Interviewer: The target is D,D-heptose 1,7-bisphosphate phosphatase from Bacteroidota: MKLFNGLKCLFLDRDGVINIEKENAYILNKHEFVLYENTIEAFQIFKTHFDKIFVVTNQRGIGKGLMSHEDLHDIHHHLQEQLQKKNCQIDQFYYAPDLDDYAELRKPNIGMGLKAKEDFPQIEFQKSVMVGNNLSDMQFGKQLGMKTIFLTTTQALPLHTDSINEHYPTLYDFANSL

The starting design is a 63-residue minibinder: MIRFEYVDSDNAHDRARTLALLDPDAERATYEGHDLLLVEDGDGTRWAYAEDEVPGLVYQVHR

Structure prediction before any mutation:
Amino acid sequence: MKLFNGLKCLFLDRDGVINIEKENAYILNKHEFVLYENTIEAFQIFKTHFDKIFVVTNQRGIGKGLMSHEDLHDIHHHLQEQLQKKNCQIDQFYYAPDLDDYAELRKPNIGMGLKAKEDFPQIEFQKSVMVGNNLSDMQFGKQLGMKTIFLTTTQALPLHTDSINEHYPTLYDFANSL
Amino acid sequence: MIRFEYVDSDNAHDRARTLALLDPDAERATYEGHDLLLVEDGDGTRWAYAEDEVPGLVYQVHR
């Protein structure tokens, strides 16, 4: 039992981090879900550096009635299958289905991080990392006390970088920096 | 001549909202009865964000 050793965890946004963002639209099914190049290779590196890997994703498409919870689970199951074929995995998927901009689960609010802590009480956020491509991801990570990594996959580095600790062009570039 | 294109994308909305929250001098416009904050991201794409009126409402702005 590792009573005094906290878990060093990786928290990942999904769209624009793991999968290519569908410009000005929602990813509604697994056929629209396309990984960035070298994403699986990034996960193989992460497996050797982190105790747990989580997804934390805002999914307003559910609250808008564009997709169901089961549709989202199908997408995430599809992703997990691809990872498991290469001996890596995501330990838990967290999502905010809410229509409301201010819902506690919706980033930058920390509800999904608190859920992860409930499921894995030994998480040490101060040893953990949040990776995203929007300032809401950086604010989410900062509020929990995580190191924040910004990816420039979908936008240039914002002018207001107080919440950003490091930045990289892609998830794979971040993985190679470890 | 400014044109507004409705965009049904949570990622676009999140980007526009975040930019608006960080820009206290953001220009305002009115379109279809909505009060909008005009913002521009780092690659020059322009957005119009509707604060607190319709959840998820965002437009791409064209000149």

Where do they meet?

Designer: The binder's first helix and nearby loops lie on a largely polar site. The target offers positive Arg60, Lys64 and Arg106, negative Glu21, and packing surfaces at Tyr26, Tyr102 and Leu135. All structures and binding outcomes here are computed, not measured.

Interviewer: What do D8A and R17E do?

Designer: Binder Asp8 forms a salt bridge with target Lys64, and binder Arg17 rests against target Tyr102. The variant is a poorer predicted binder, with no reliable pose. Losing either contact could be responsible.

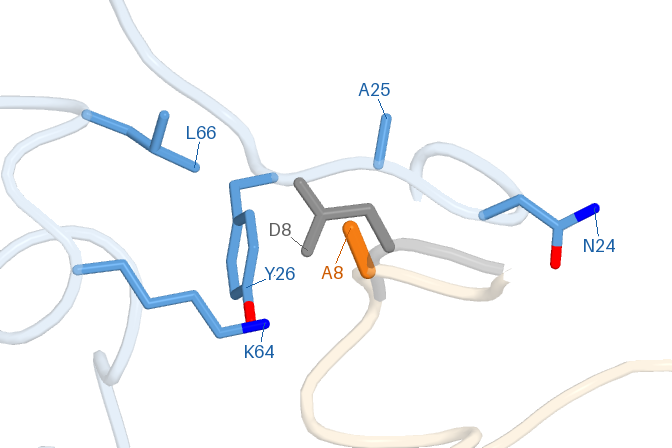
D8A near target Tyr26 and Lys64, with the old side chain gray, the new one orange and target residues blue. Here and below, any dashes link polar atoms that lie close in one sampled model; the text counts only contacts that most of the models share.

Interviewer: And D8K with N11Y?

Designer: These replace the same aspartate and binder Asn11, which hydrogen-bonds to target Glu21. The pair is predicted to be deleterious. Its placement is uncertain, but lysine might repel target Lys64, and tyrosine might be too bulky.

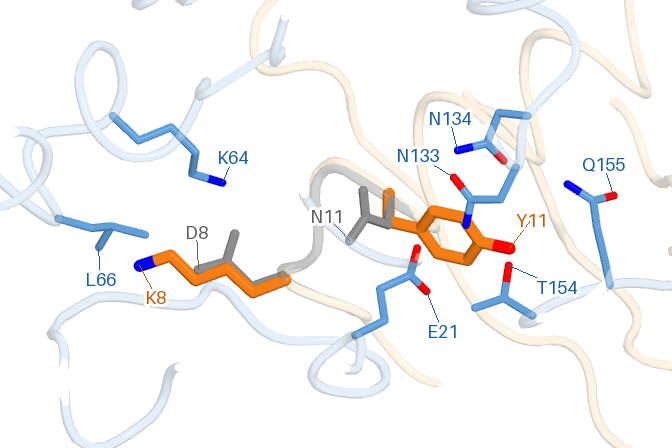
N11Y and D8K, overlaid on the earlier pose, near target Glu21 and Lys64.

Interviewer: What about D8A with N11T?

Designer: Again the partners of target Lys64 and Glu21 change. This is a poorer predicted binder without a settled pose, so the starting design stays. All three variants remove binder Asp8, suggesting that it matters, though none isolates it.

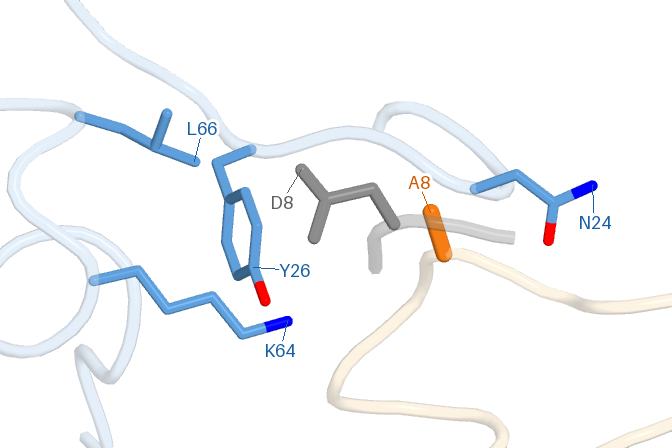
D8A beside target Asn24, Tyr26 and Lys64.

Interviewer: How does N11D fare alone?

Designer: It turns the amide bonded to target Glu21 into a carboxylate. That is predicted to be beneficial, and it becomes the working design. Binder Asp11 hydrogen-bonds to target Asn134, and binder Asp8 gains a bond to target Tyr26. These gains may outweigh the like charge of Glu21 and a lost bond between binder Asp14 and target Ser136.

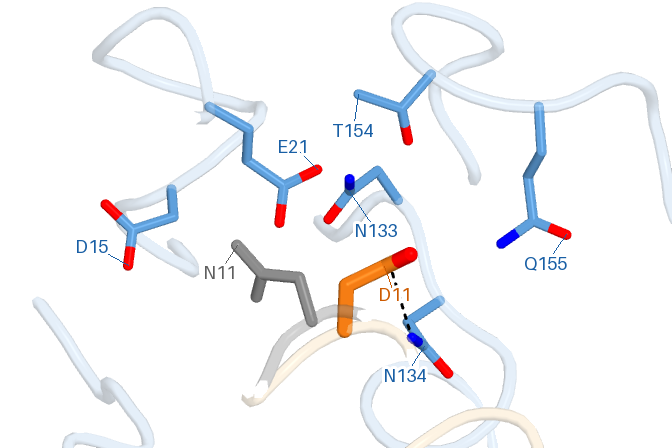
N11D near target Glu21 and Asn134.

Interviewer: What of A12V, L19E and L21E?

Designer: Binder Ala12 has no steady contact, while Leu19 grazes target Leu135 and His160, and binder Leu21 grazes target Pro108. The result is a better predicted binder, and all three carry forward. The new side chains hardly engage the target, so their contacts don't explain it. Elsewhere, binder Asp10 gains contact with target Gln59, and binder Asp43 with target Gln155 and Ala156.

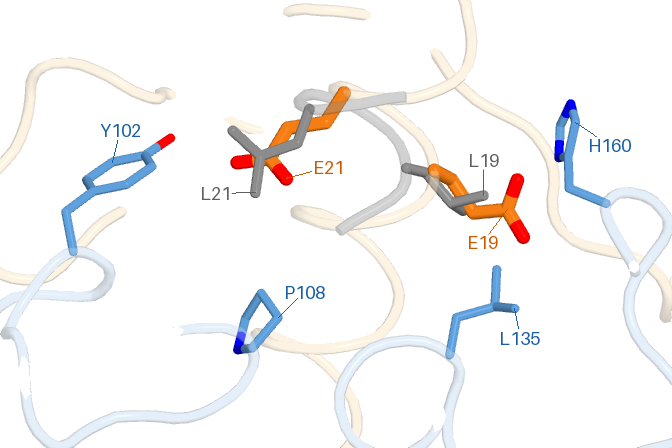
L19E and L21E near target Tyr102, Pro108, Leu135 and His160.

Interviewer: And D11T with G42W?

Designer: Binder Asp11 bonds to target Asn134, and binder Gly42 skims target Pro158 and Leu159. The prediction is strongly deleterious, with no dependable pose. Threonine may sacrifice the aspartate's bonding, or tryptophan may crowd the loop.

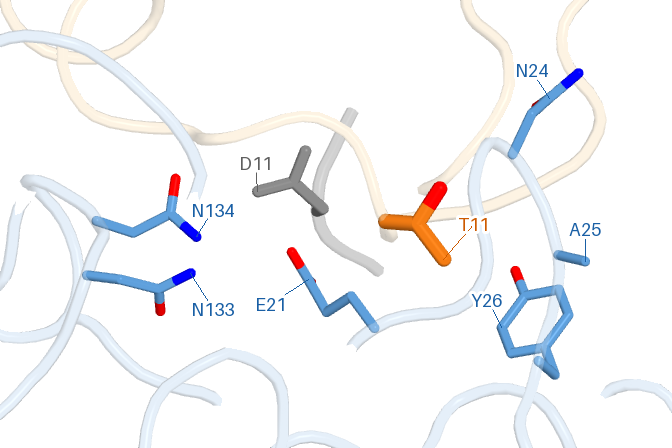
D11T, overlaid on the earlier pose, near target Glu21 and Asn134.

Interviewer: What happens with T18S and G42A?

Designer: Binder Thr18 lies against target Leu135 and Ser136, and binder Gly42 only brushes the target. This pair is predicted to be beneficial and is kept. Serine retains Leu135, alanine meets target Pro158, and binder Asp8 and His13 gain polar links to target Arg60 and Asp101, respectively. A methyl group plausibly suits the proline ring, but either substitution could be responsible.

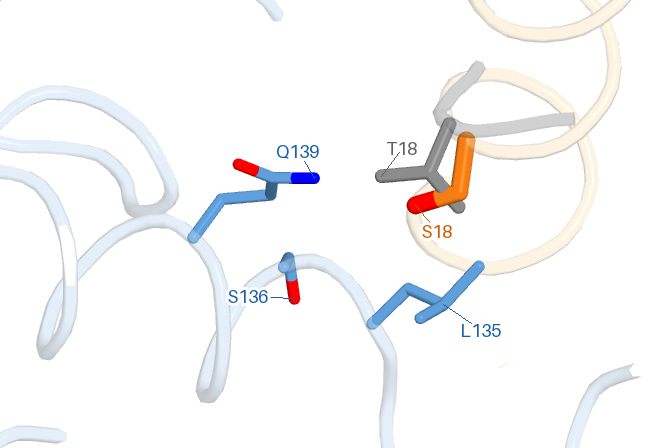
T18S near target Leu135, Ser136 and Gln139.

Interviewer: How about D43N and V54Y?

Designer: Binder Asp43 touches target Gln155 and bonds to the Ala156 backbone, while binder Val54 touches target Asp100. Together they give a poorer predicted binder. Asparagine adds a bond to the target's Thr154 backbone and tyrosine still meets Asp100, but binder Asp8 loses its salt bridge to target Arg60, which may cost more.

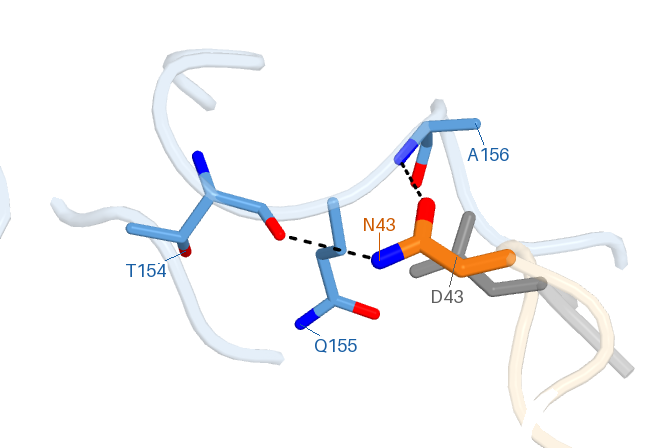
D43N near target Thr154, Gln155 and Ala156.

Interviewer: And D43N with S9G?

Designer: Besides that same aspartate, this replaces binder Ser9, which sits against target Asn24 and Ala25. It is a better predicted binder and becomes the working design. The glycine backbone bonds to target Tyr26, and asparagine again reaches Thr154. Binder Asp11 trades target Asn134 for the Asn24 backbone. Glycine's flexibility may help the loop settle, and since D43N appears in both variants, its companion probably decides the outcome.

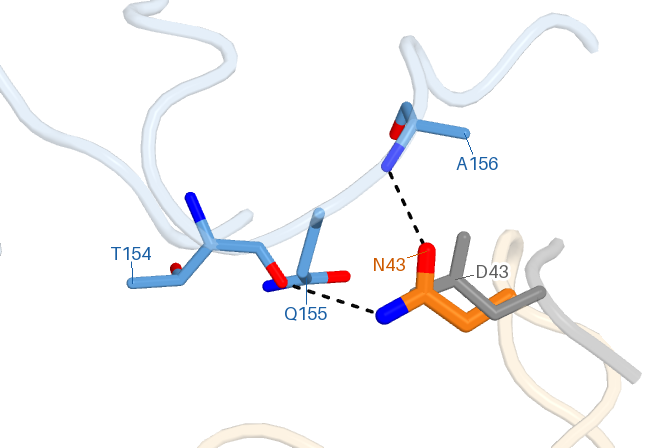
D43N beside target Thr154 through Ala156.

Interviewer: What do G9S and H13D do?

Designer: Binder Gly9 bonds to target Tyr26, and binder His13 to target Arg60 and Asp101. Changing both is predicted to be strongly deleterious, leaving the pose unresolved. Serine may undo the loop's fit, and aspartate may repel Asp101.

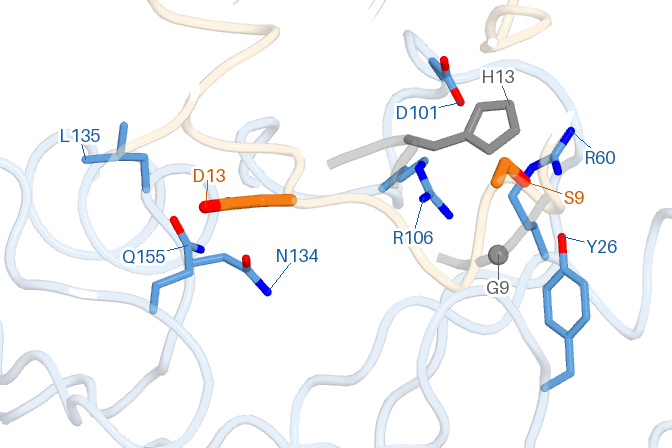
H13D and G9S, overlaid on the earlier pose, near target Tyr26, Arg60 and Asp101.

Interviewer: And E51P with D52N?

Designer: The backbone of binder Glu51 bonds to target Tyr102, while binder Asp52 has no steady partner. The pair is predicted to be neutral and is not kept. Proline only grazes Tyr102 and asparagine stays free, so that bond seems dispensable.

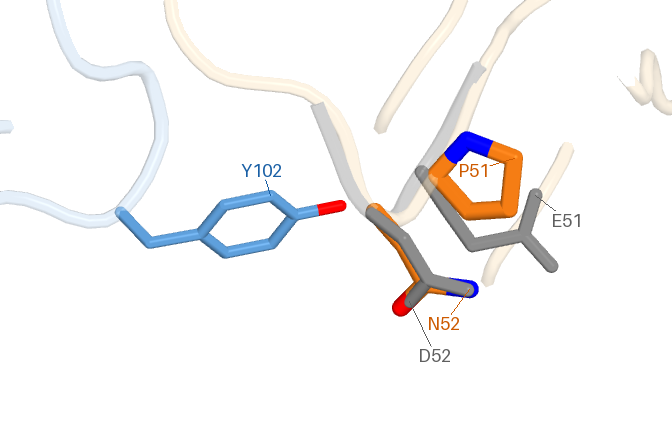
E51P and D52N near target Tyr102.

Interviewer: What about L22V, Y49L and P55Y?

Designer: Binder Leu22 touches target His160, binder Tyr49 bonds from its strand to target Asp101 and Tyr102, and binder Pro55 touches target Leu99. This is a much poorer predicted binder. Positions 22 and 55 keep their partners, but leucine at 49 loses contact, and binder Asp8 and His13 shed polar links. The missing tyrosine hydroxyl is a plausible cause.

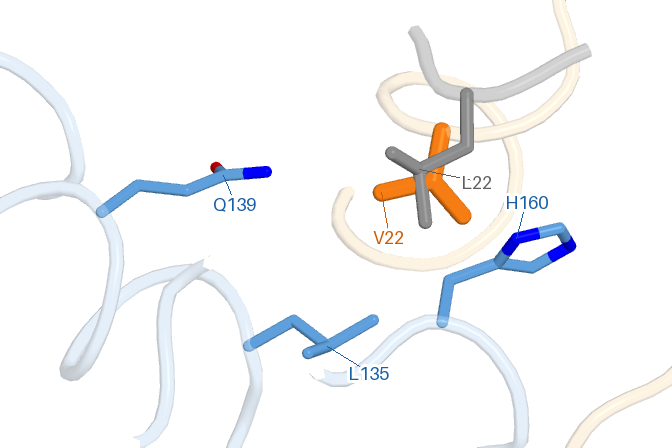
L22V near target Leu135, Gln139 and His160.

Interviewer: How do D11Y, H13Y, R17G and V54H fare?

Designer: In that order, the old residues contact target Glu21 and Asn24; Arg60 and Asp101; Asp101, Tyr102 and Pro108; and Asp100. The set is predicted to be strongly deleterious, with no trustworthy placement. Two bulky rings and a helix-weakening glycine could disrupt the binding face.

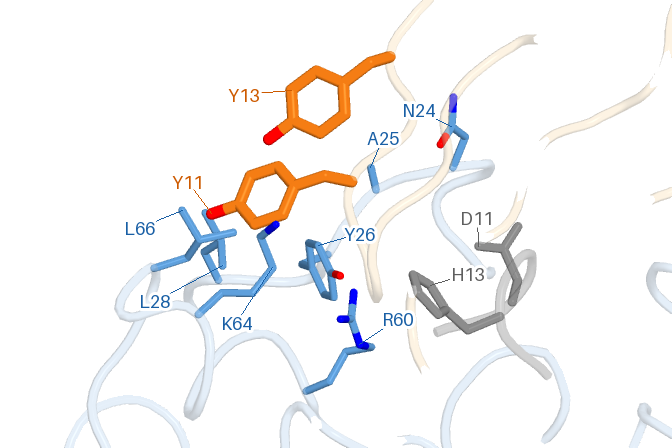
D11Y and H13Y, overlaid on the earlier pose, near target Asn24, Tyr26 and Arg60.

Interviewer: And Y6F, D10N and V54I?

Designer: Binder Tyr6 grazes target Lys64, and binder Val54 touches target Asp100. Binder Asp10 nestles against target Asn58, Gln59 and Arg60 and forms a salt bridge with Arg106. The variant is a far poorer predicted binder, and its pose is uncertain. Neutralizing Asp10 is the likeliest reason, since the other substitutions are conservative.

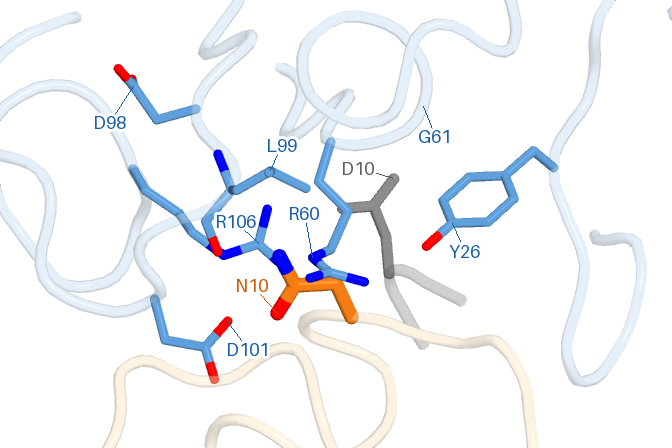
D10N, overlaid on the earlier pose, near target Arg60 and Arg106.

Interviewer: What of R17K and L22I?

Designer: Binder Arg17 bonds to the target's Asp101 backbone and lies against its Tyr102 and Pro108, while binder Leu22 meets target His160. The prediction is deleterious. Lysine loses the backbone bond and Pro108, isoleucine leaves His160, and binder Asp8 and His13 also lose contacts. Positive charge alone may not replace arginine's broad guanidinium group.

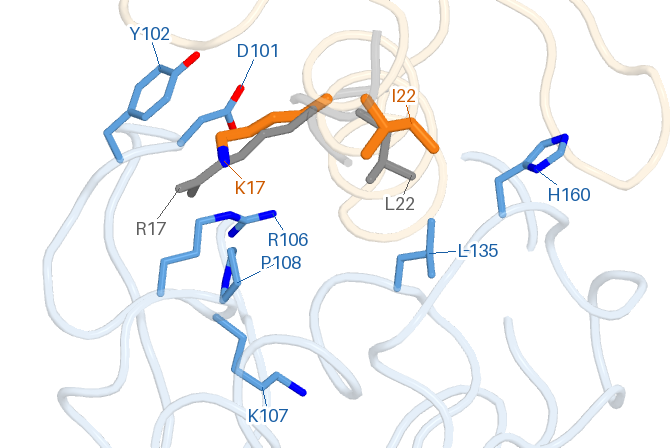
R17K and L22I near target Asp101, Tyr102, Pro108 and His160.

Interviewer: And D14M with R15V?

Designer: Binder Asp14 bonds to target Asn58 and pairs with Arg106. Binder Arg15 bonds to the target's Thr154 backbone and touches its Gln155. A much poorer predicted binder results, with no reliable pose. Hydrophobic side chains cannot supply those polar links, which probably explains it.

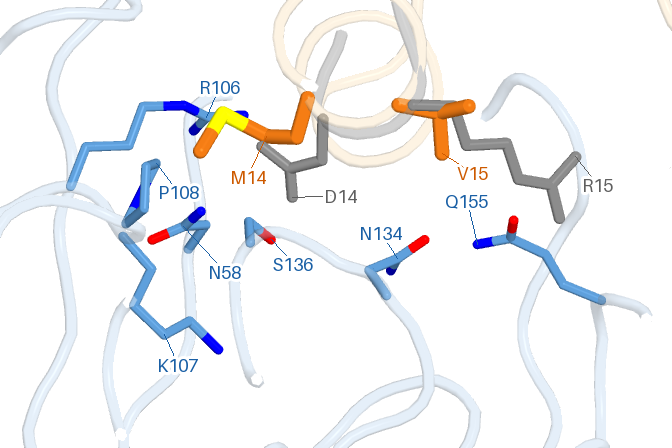
D14M and R15V, overlaid on the earlier pose, near target Asn58, Arg106 and Gln155.

Interviewer: What about E51P, D52N, V54E and G56A?

Designer: Binder Glu51 bonds to target Tyr102, binder Asp52 is free, Val54 touches target Asp100, and binder Gly56 skims target Arg60, Leu99 and Asp101. The combination is predicted to be beneficial and carries forward. Proline now rests on Tyr102 and alanine on Asp101, while positions 52 and 54 make no steady contact. Since the first two substitutions are neutral as a pair, the gain likely depends on V54E, G56A or both.

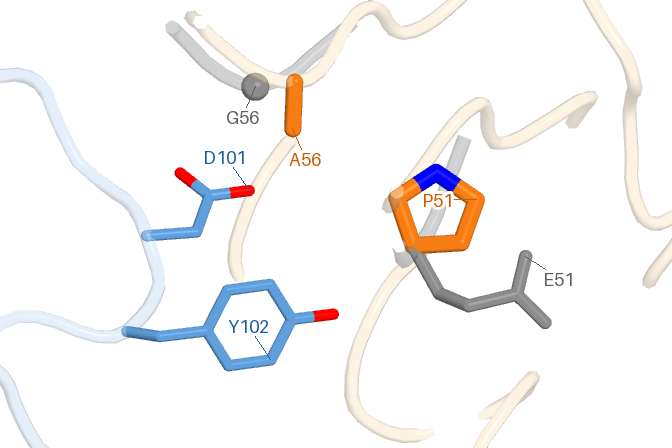
G56A and E51P near target Asp101 and Tyr102.

Interviewer: And Y6D with D10Q?

Designer: Binder Tyr6 brushes target Lys64, and binder Asp10 pairs with target Arg106. This is a poorer predicted binder. Glutamine bonds to the target's Asn58 backbone but makes no salt bridge, and binder Val7 and Asp8 lose contacts with target Asn24. That again suggests position 10 needs its charge.

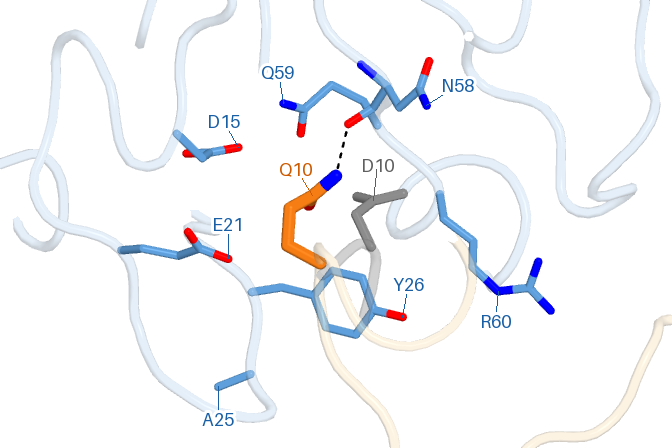
D10Q near target Ala25, Tyr26 and Asn58.

Interviewer: Which design comes out best?

Designer: The working design carrying S9G, N11D, A12V, T18S, L19E, L21E, G42A, D43N, E51P, D52N, V54E and G56A. It is a far better predicted binder than the start, with a confidently modelled interface: MIRFEYVDGDDVHDRARSEAELDPDAERATYEGHDLLLVEDANGTRWAYAPNEEPALVYQVHR

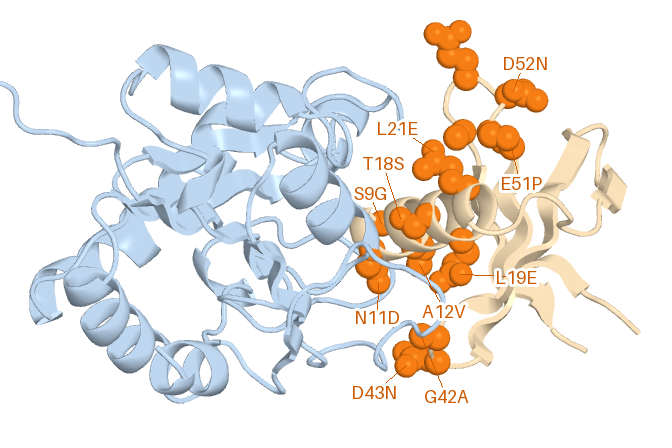
The final complex, with the target pale blue, the binder pale orange and side chains that differ from the start as orange spheres.

Interviewer: What does this target want from a binder?

Designer: The predictions favor carboxylates facing its basic patch: binder Asp8 for target Arg60 and Lys64, and binder Asp10 and Asp14 for target Arg106. Aspartate is also favored over asparagine at binder position 11, the only substitution tested alone. The binder's His13, Arg17 and Tyr49 supply hydrogen bonds around target Asp101, while its Arg15 and Asn43 reach the target backbone at Thr154. Small residues appear to suit binder positions 9, 18, 42 and 56.

The predictions disfavor variants that remove those carboxylates, put bulky or hydrophobic residues in place of the helix's polar contacts, or give up the hydrogen bonds of binder Arg17 and Tyr49.